The target was a bacterial PPC domain-containing protein.

Target sequence: MHLLLRKILFAVFISLTINAQGQQSNDSQKCRFTKTVYGYLMVLREGDNVLAEIENLAKEQQIPSANFTGIGFAQEATFGFYDFNQKKFHPKTFNKVEMGSLTGSIAWSEGKPSLHIHGVAADDKFDAYGGHILALKVGTGSMEIYITVNQEKLERKIEQLLNANVLQLNCLKTKI

Starting minibinder sequence: QDRRELSREELEDLAYSLKNSMSQFGFDTEDAAEVAAEFGKDRGFSPEELAIFASALVRFARES

A model of the two together, with the target as the first chain:
Amino acid sequence: MHLLLRKILFAVFISLTINAQGQQSNDSQKCRFTKTVYGYLMVLREGDNVLAEIENLAKEQQIPSANFTGIGFAQEATFGFYDFNQKKFHPKTFNKVEMGSLTGSIAWSEGKPSLHIHGVAADDKFDAYGGHILALKVGTGSMEIYITVNQEKLERKIEQLLNANVLQLNCLKTKI
Amino acid sequence: QDRRELSREELEDLAYSLKNSMSQFGFDTEDAAEVAAEFGKDRGFSPEELAIFASALVRFARES
């Protein structure tokens, strides 16, 4: 068997195994994520609860902390604004929007995943709405989320003066 | 109206996600009923949906 023929057979073999593996994974189990060099890639499907899926991944994989970005379709996107002076909550839901940006972090609070998510949604008139995300449900198509995992476990704790759940760093300057 | 009513499971999943998301605002159990009412009004929840959702949100807020 000549060297050239062996190289050709090897290349064909690799190509066949990749295709078969990919086909089986997509068809049978509705795969939602895969591992990457620095973390995970999630591809969520229509109807998925985005916050719940990220929380479940963080619990199942024991993610100590992470950041993520995403893009995709939302059938429902709920933003929230909290007026700290009046202590008044202002939610707003948009339907059938495209998430042009989705940015967040994963940490922990009292032994449970703690997500902090902002984004920008655009409607069919290309008007854009952005802010803190309270709820997000995947629309027609998909939503792609790239997660970069850190090695340190990070926690969020309520800071009373801010009335906000703030991400805590373990550094020399831990108090002002 | 195009909106369909959510199941109990869907409402409870949504309440859990909202509780976690609201934790960024120093959310506590004393605020849960007001938050549920404003969220339900924005989403157009029926009285039955709101009752399930609010009960779940209070429970999850209490469990930390």
């Amino acid at each position: 068997m000549h060297l050239l023929l062996r190289k050709i057979l090897f290349a064909v073999f690799i190509s066949l195994t990749i295709n078969a593996q990919g086909q089986q994974s997509n068809d049978s189990q509705k795969c939602r994520f895969t591992k990457t060099v620095y973390g995970y890639l999630m591809v969520l499907r229509e109807g998925d609860n985005v916050l719940a899926e990220i929380e479940n991944l963080a619990k199942e994989q024991q993610i100590p902390s992470a950041n993520f970005t995403g893009i995709g379709f939302a059938q429902e996107a709920t933003f929230g604004f909290y007026d700290f002076n009046q202590k008044k909550f202002h939610p707003k839901t948009f339907n059938k929007v495209e998430m042009g940006s989705l940015t967040g972090s994963i940490a922990w609070s009292e032994g449970k995943p703690s997500l902090h998510i902002h984004g920008v949604a655009a409607d069919d008139k290309f008007d854009a709405y952005g802010g803190h995300i309270l709820a997000l449900k995947v629309g027609t198509g998909s939503m792609e989320i790239y997660i970069t995992v850190n090695q340190e476990k990070l926690e969020r704790k309520i800071e009373q003066l801010l009335n906000a759940n703030v991400l805590q760093l373990n550094c020399l300057k831990t108090k002002i | 109206q195009d909106r369909r009513e959510l199941s109990r499971e869907e409402l409870e999943d949504l309440a859990y996600s909202l509780k976690n998301s609201m934790s960024q605002f120093g959310f506590d159990t004393e605020d849960a009923a007001e938050v549920a009412a404003e969220f339900g009004k924005d989403r157009g929840f029926s009285p039955e949906e709101l009752a399930i959702f609010a009960s779940a949100l209070v429970r999850f807020a209490r469990e930390s």

All structures and binding outcomes described here were predicted by computation, and none was measured in an experiment.

The first variant, E10Q/D42V/S64Y, ranked worse than its parent, the starting design, and could not be placed on the target with confidence. In the parent, binder E10 and S64 only grazed target K137 and E110, respectively. D42, in the binder's second helix, lay against target P91, K92 and T93 and hydrogen-bonded to T93, including its backbone. Valine has no polar side-chain atoms to make such bonds, but with three simultaneous mutations the loss could not be assigned to any one.

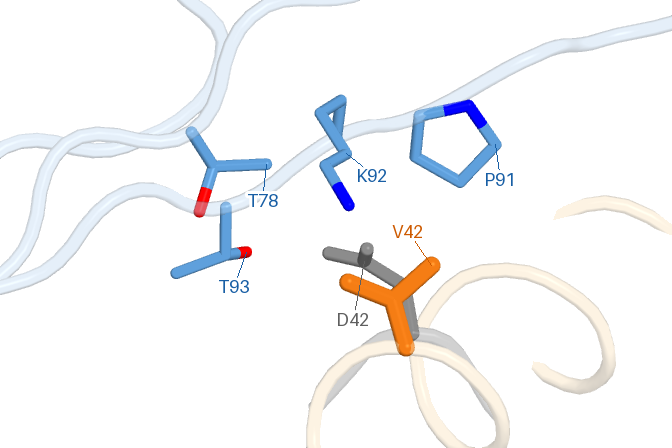
D42V near target T78, P91, K92 and T93, with the variant laid onto the parent's pose and the old side chain in gray, the new one in orange and target residues in blue. Only one of the repeated predictions is pictured each time, with dashes for its possible hydrogen bonds; the text counts only contacts that most of the models share.

Q24N also ranked worse. Binder Q24, at the end of the first helix, had rested on target H116 and H132 while its backbone hydrogen-bonded to that of target N165. Asparagine keeps the amide but is one methylene shorter, so it may have failed to reach the histidines. The variant's pose was too uncertain to confirm this.

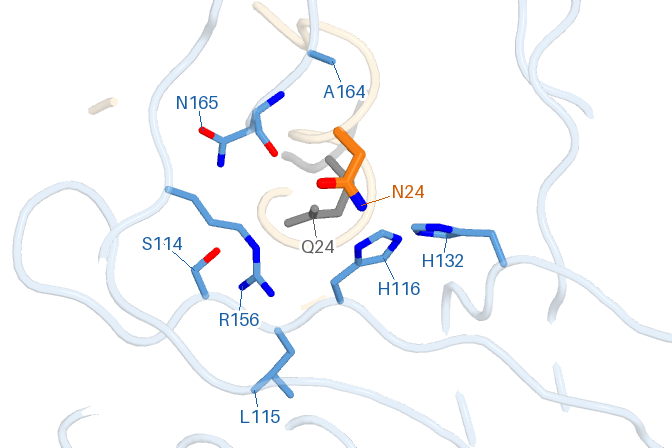
Q24N with target S114, L115, H116, H132, R156, A164 and N165.

Reversing a charge in the first helix with D13K gave a worse ranking and no reliable model of the complex. Binder D13 had made only marginal contact with target N49, which did little to explain the result. A preference for negative charge here was possible, although no salt bridge supported it.

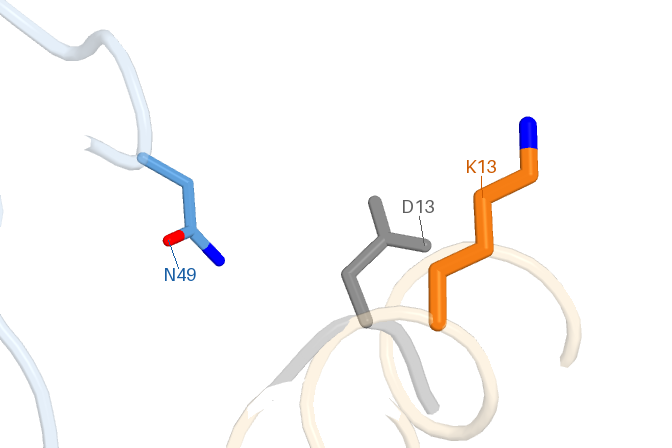
D13K beside target N49.

The N20K variant ranked below the parent. Binder N20, in the first helix, had lain against target E55 and hydrogen-bonded to it. Lysine could in principle have paired with that glutamate, but no dependable binding mode emerged. An acidic neighbor was evidently not enough to make a long, charged side chain suitable here.

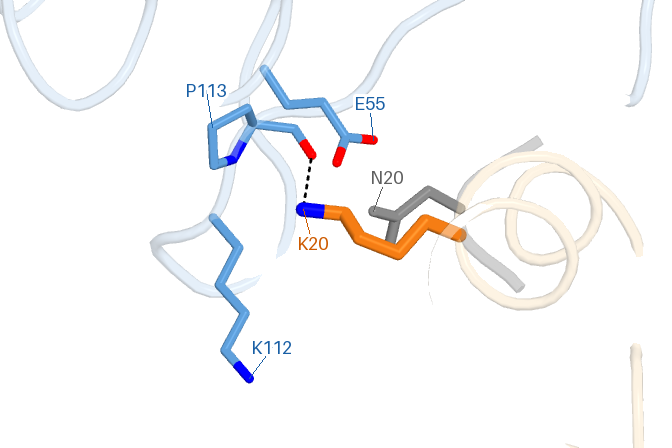
N20K with target E55, K112 and P113.

D42F ranked worse as well, and its position on the target was unresolved. The mutation replaced the small carboxylate that bonded to target T93 with a bulky aromatic ring. Lost hydrogen bonding, crowding against target P91 to T93, or both could have been responsible.

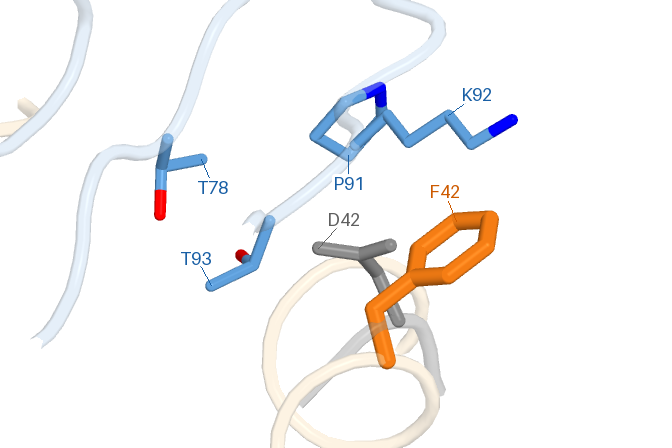
D42F with target T78, P91, K92 and T93.

With D13E, the ranking was about the same as the parent's. The longer glutamate still only brushed target N49 and now also skimmed A52, while binder S17 lost its packing against target L51. Together with D13K, this suggested that charge mattered more than length at position 13. The mutation was not kept.

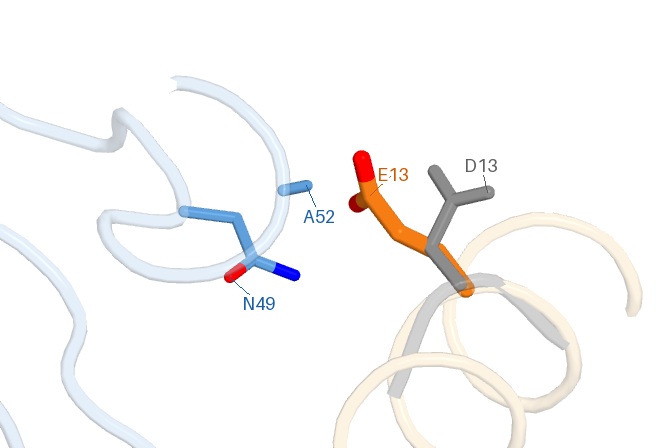
D13E with target N49 and A52.

S23T likewise left the ranking essentially unchanged and was not retained. Serine at this first-helix position had been in faint contact with target S114, I158 and N165, and threonine remained just as loosely associated with I158 and N165. The added methyl group found no substantial packing. Binder S17 lost contact with target L51 and binder S21 lost a backbone hydrogen bond to target H132, at no evident cost.

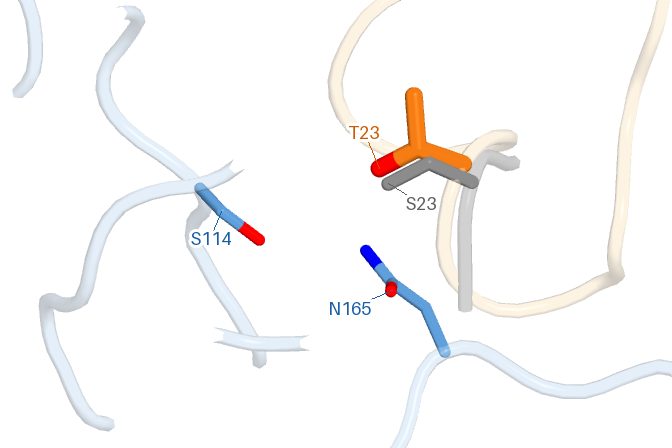
S23T with target S114 and N165.

The triple mutant R4I/L14F/F25A ranked worse, with no trustworthy pose. R4I removed a positive charge that had sat near the like charge of target K137, and L14F enlarged a residue that had scarcely reached target N49 and A135. F25A removed the ring that had packed against target Y82 and H132 from the loop after the binder's first helix. That lost aromatic packing was a plausible cause, but this variant did not isolate it.

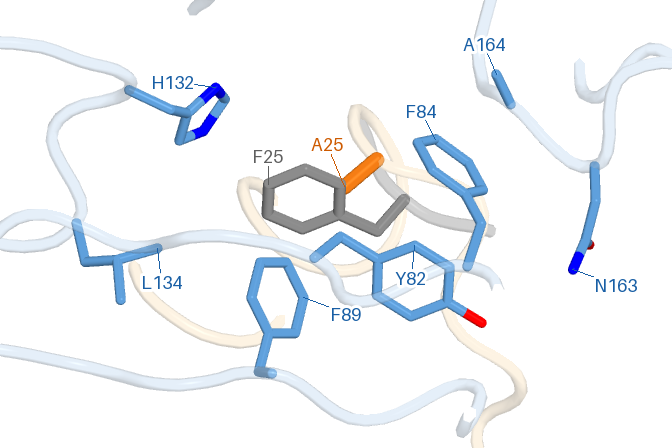
F25A with target Y82, F84, F89, H132, L134, N163 and A164.

Tested alone, D42V ranked worse than the parent and again left the binding mode uncertain. It was therefore sufficient for a loss without the accompanying mutations of the first variant. Because valine is much smaller than phenylalanine, the shared absence of hydrogen bonds to target T93 explained both results more simply than bulk did.

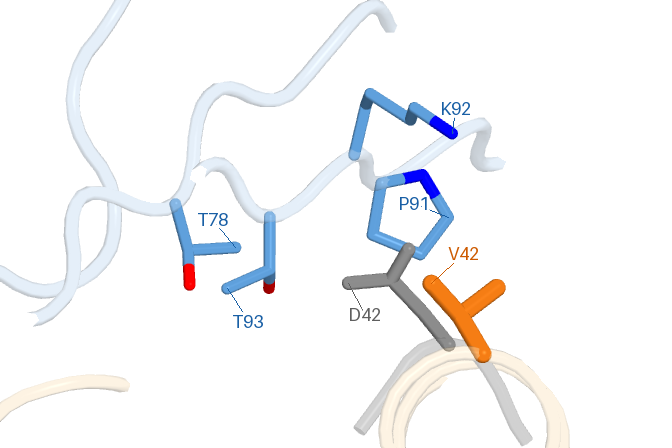
D42V laid onto the parent's pose, with target T78, P91, K92 and T93.

N20I ranked far better and became the new parent. The binder gave up the asparagine's hydrogen bond to target E55, but isoleucine packed against target L51, A52 and L115 as well as E55. The site thus appeared to be a largely hydrophobic patch that asparagine had left unfilled, which would also account for the poor result with lysine. Elsewhere, binder D13 gained packing and hydrogen bonds with target N49, and binder R4 was no longer close to target K137. The contacts of binder S17 with target L51 and of the binder S21 backbone with target H132 were lost.

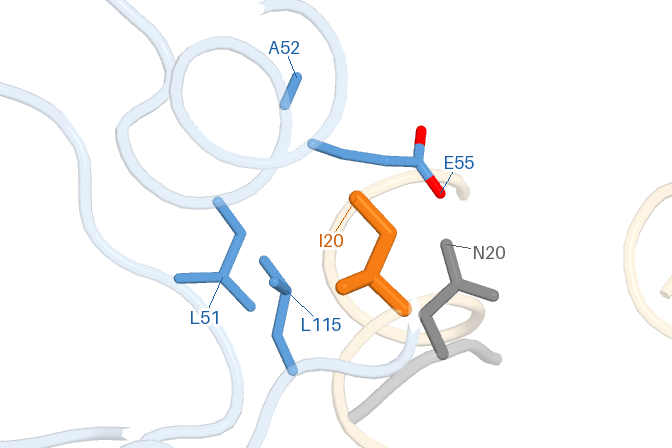
N20I with target L51, A52, E55 and L115.

On this new parent, I20S ranked far worse. Serine restored a hydrogen bond to target E55 but made none of the isoleucine's nonpolar contacts. Binder S17 returned to target L51, while binder D13 loosened its hold on target N49 and binder Y16 left target A52. Covering the hydrophobic patch seemed to be worth much more than bonding to the glutamate beside it.

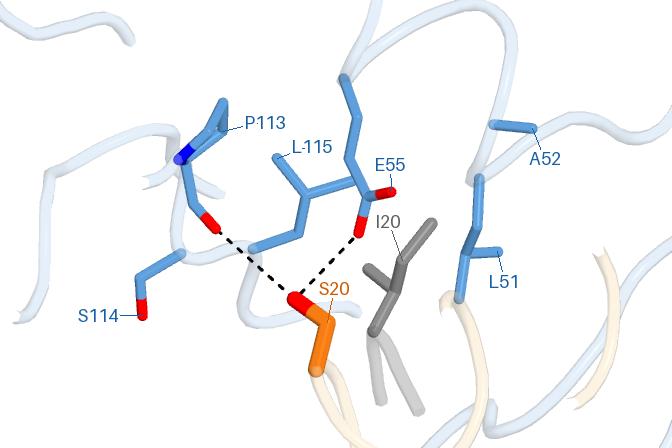
I20S with target L51, A52, E55, P113, S114 and L115.

D42V, repeated in the I20 background, ranked far worse than the parent, and the complex could not be modelled with confidence. Improved packing from the first helix therefore did not compensate for removing the second helix's aspartate. Its hydrogen bonds to target T93 appeared to be a separate requirement.

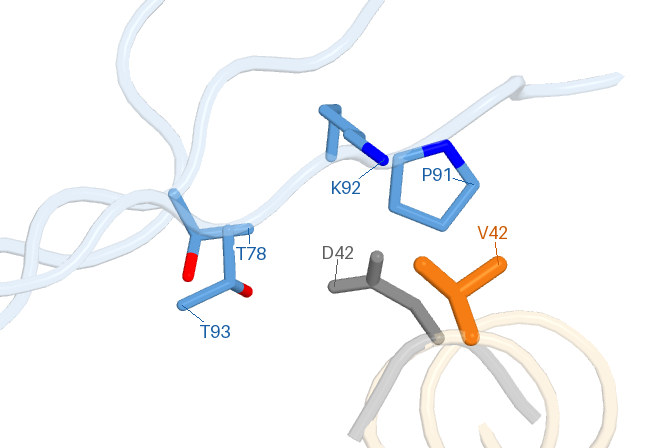
D42V near target T78, P91, K92 and T93, shown on the parent's pose.

F25L produced a far worse ranking. In the parent, binder F25 sat among target Y82, F89 and H132, whereas leucine kept F89 and H132 but lost Y82. Binder F27 moved in against target Y82 and F89, and binder M22 lost its contact with F89. This rearrangement did not rescue the variant, suggesting that the aromatic cluster needed a broad, flat ring at position 25 and that hydrophobicity alone was insufficient.

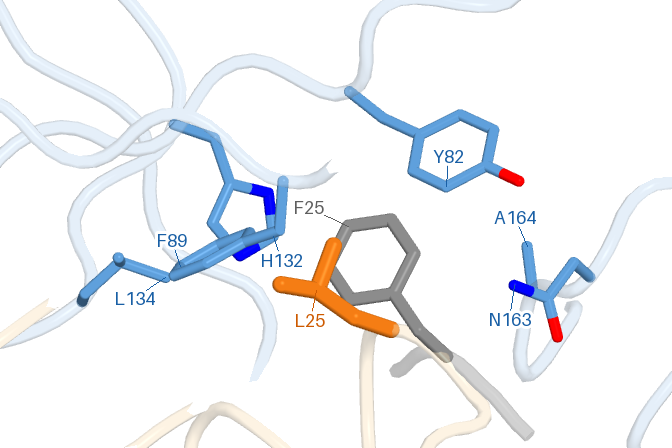
F25L with target Y82, F89, H132, L134, N163 and A164.

Combining three first-helix mutations in S17A/L18V/S21P ranked far worse and yielded no credible pose. In the parent, binder S17 hydrogen-bonded to target N49 and lay against A135. Binder L18 and S21 both packed against target L134, and S21 also bonded to its backbone. The variant removed both hydroxyl groups, shortened the leucine and introduced a proline, which tends to disrupt helices. Their individual effects could not be separated.

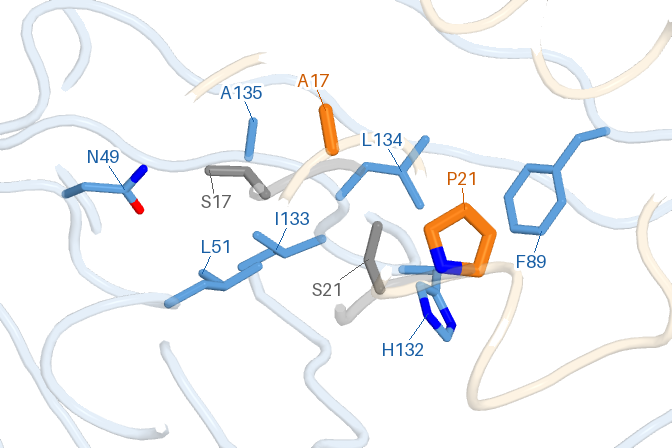
S21P and S17A with target N49, L51, F89, H132, I133, L134 and A135.

L18V on its own ranked better and was carried forward. Valine made only slight contact with target L134, so added packing did not explain the gain. Instead, the neighboring serines changed partners. Binder S17 exchanged target N49 for the backbone of L134, and binder S21 exchanged that backbone for hydrogen bonds to target H132 and the backbone of I133. Binder Y16 lost contact with target A52. The smaller side chain may have let the helix settle more favorably against this stretch of the target. The result also pointed to S17A, S21P or both as the likely liability in the preceding variant.

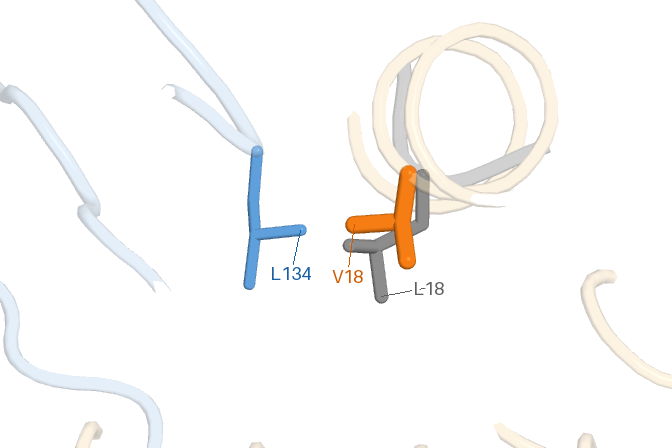
L18V beside target L134.

D42L ranked far worse than the V18 parent. Leucine, which is similar to aspartate in shape, stayed against target P91 but lost the packing on K92 and T93 and the hydrogen bonds to T93. Binder M22 also lost contact with target L134. New contacts, from binder Y16 to target A52, binder F39 to target P91, and a salt bridge from binder K19 to target E55, did not make up the difference. This strengthened the inference that position 42 depended on its polar group.

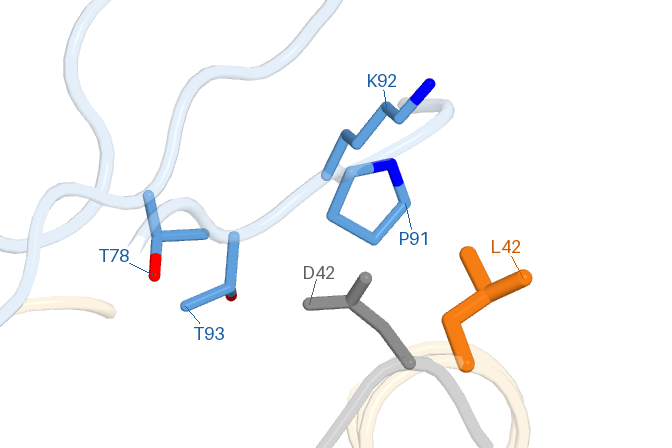
D42L with target T78, P91, K92 and T93.

The loop mutation G26D ranked about level with the parent and was not adopted at this stage. Aspartate preserved the glycine's backbone hydrogen bond to target N163 and added packing against target I158. Meanwhile, binder Q24 lost its packing on target N165 and a hydrogen bond to that residue's backbone, so gains and losses may have cancelled.

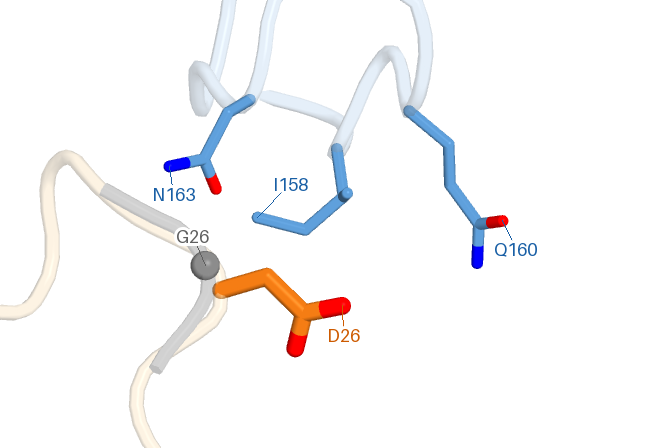
G26D with target I158, Q160 and N163.

L14Y/G26D/F39I ranked better and replaced the parent. Binder L14 had hardly reached target A135, whereas tyrosine packed against both A135 and T78 and hydrogen-bonded to T78. In the second helix, binder F39 had covered target T78 and L134, and the smaller isoleucine lay against P91 instead, possibly making room for the tyrosine. Binder D26 kept the I158 and N163 contacts seen in the single mutant and also hydrogen-bonded to target Q160. Binder V18 gained a backbone hydrogen bond with target L134, and binder D42 formed a salt bridge with target K92. Packing was lost between binder D42 and target T93 and between binder Q24 and target N165. Since G26D alone had been neutral, the gain probably involved L14Y or F39I, but neither was tested separately.

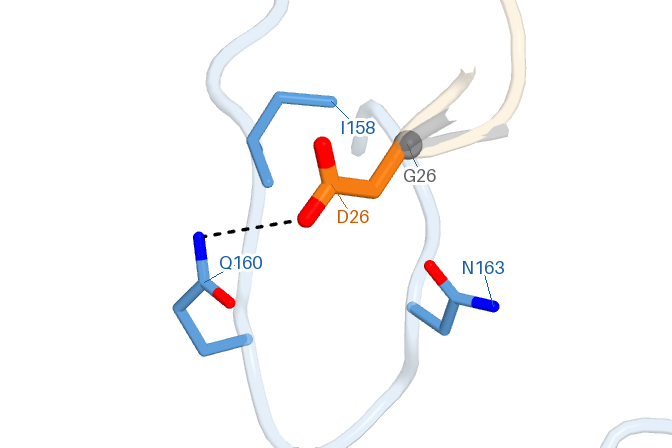
G26D, from the L14Y/G26D/F39I variant, with target I158, Q160 and N163.

E63Q made no appreciable difference to the ranking, and the parent was retained. This residue, in the binder's third helix, hydrogen-bonded to target K112 through its backbone both before and after the mutation. A main-chain contact would be expected to survive the loss of side-chain charge.

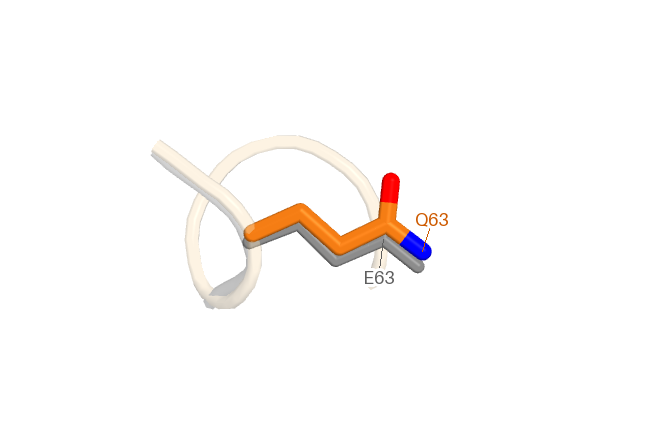
E63Q, with no target residue close enough to be drawn.

The best design carried L14Y/L18V/N20I/G26D/F39I. It ranked far better than the starting design, and its interface was predicted with confidence.

Final sequence: QDRRELSREELEDYAYSVKISMSQFDFDTEDAAEVAAEIGKDRGFSPEELAIFASALVRFARES

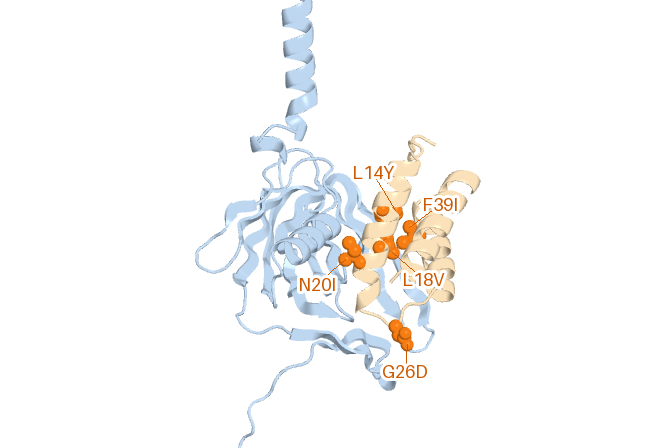
The final complex, with the target in pale blue, the binder in pale orange and the side chains that differ from the start as orange spheres.

Overall, the predictions favored three main features on a binder for this target. The first was a branched hydrophobic side chain at position 20, where isoleucine covered target L51, A52 and L115 beside E55. The second was an aromatic ring at position 25, which in the final model sat among target Y82, F84, F89 and H132. The third was aspartate at position 42, hydrogen-bonded to target T93 and paired with K92.

Around these, the models favored glutamine at position 24 against target H116 and H132, an acidic residue at 13 near target N49, and valine over leucine at 18, with serines at 17 and 21 bonding along target H132 to L134. Tyrosine at 14, aspartate at 26 and isoleucine at 39 were supported only as a set, while positions 23 and 63 tolerated conservative changes. The substitutions to avoid, on these predictions, were polar or charged residues at 20, leucine at 25, nonpolar residues at 42, a shorter amide at 24, lysine at 13 and probably proline at 21.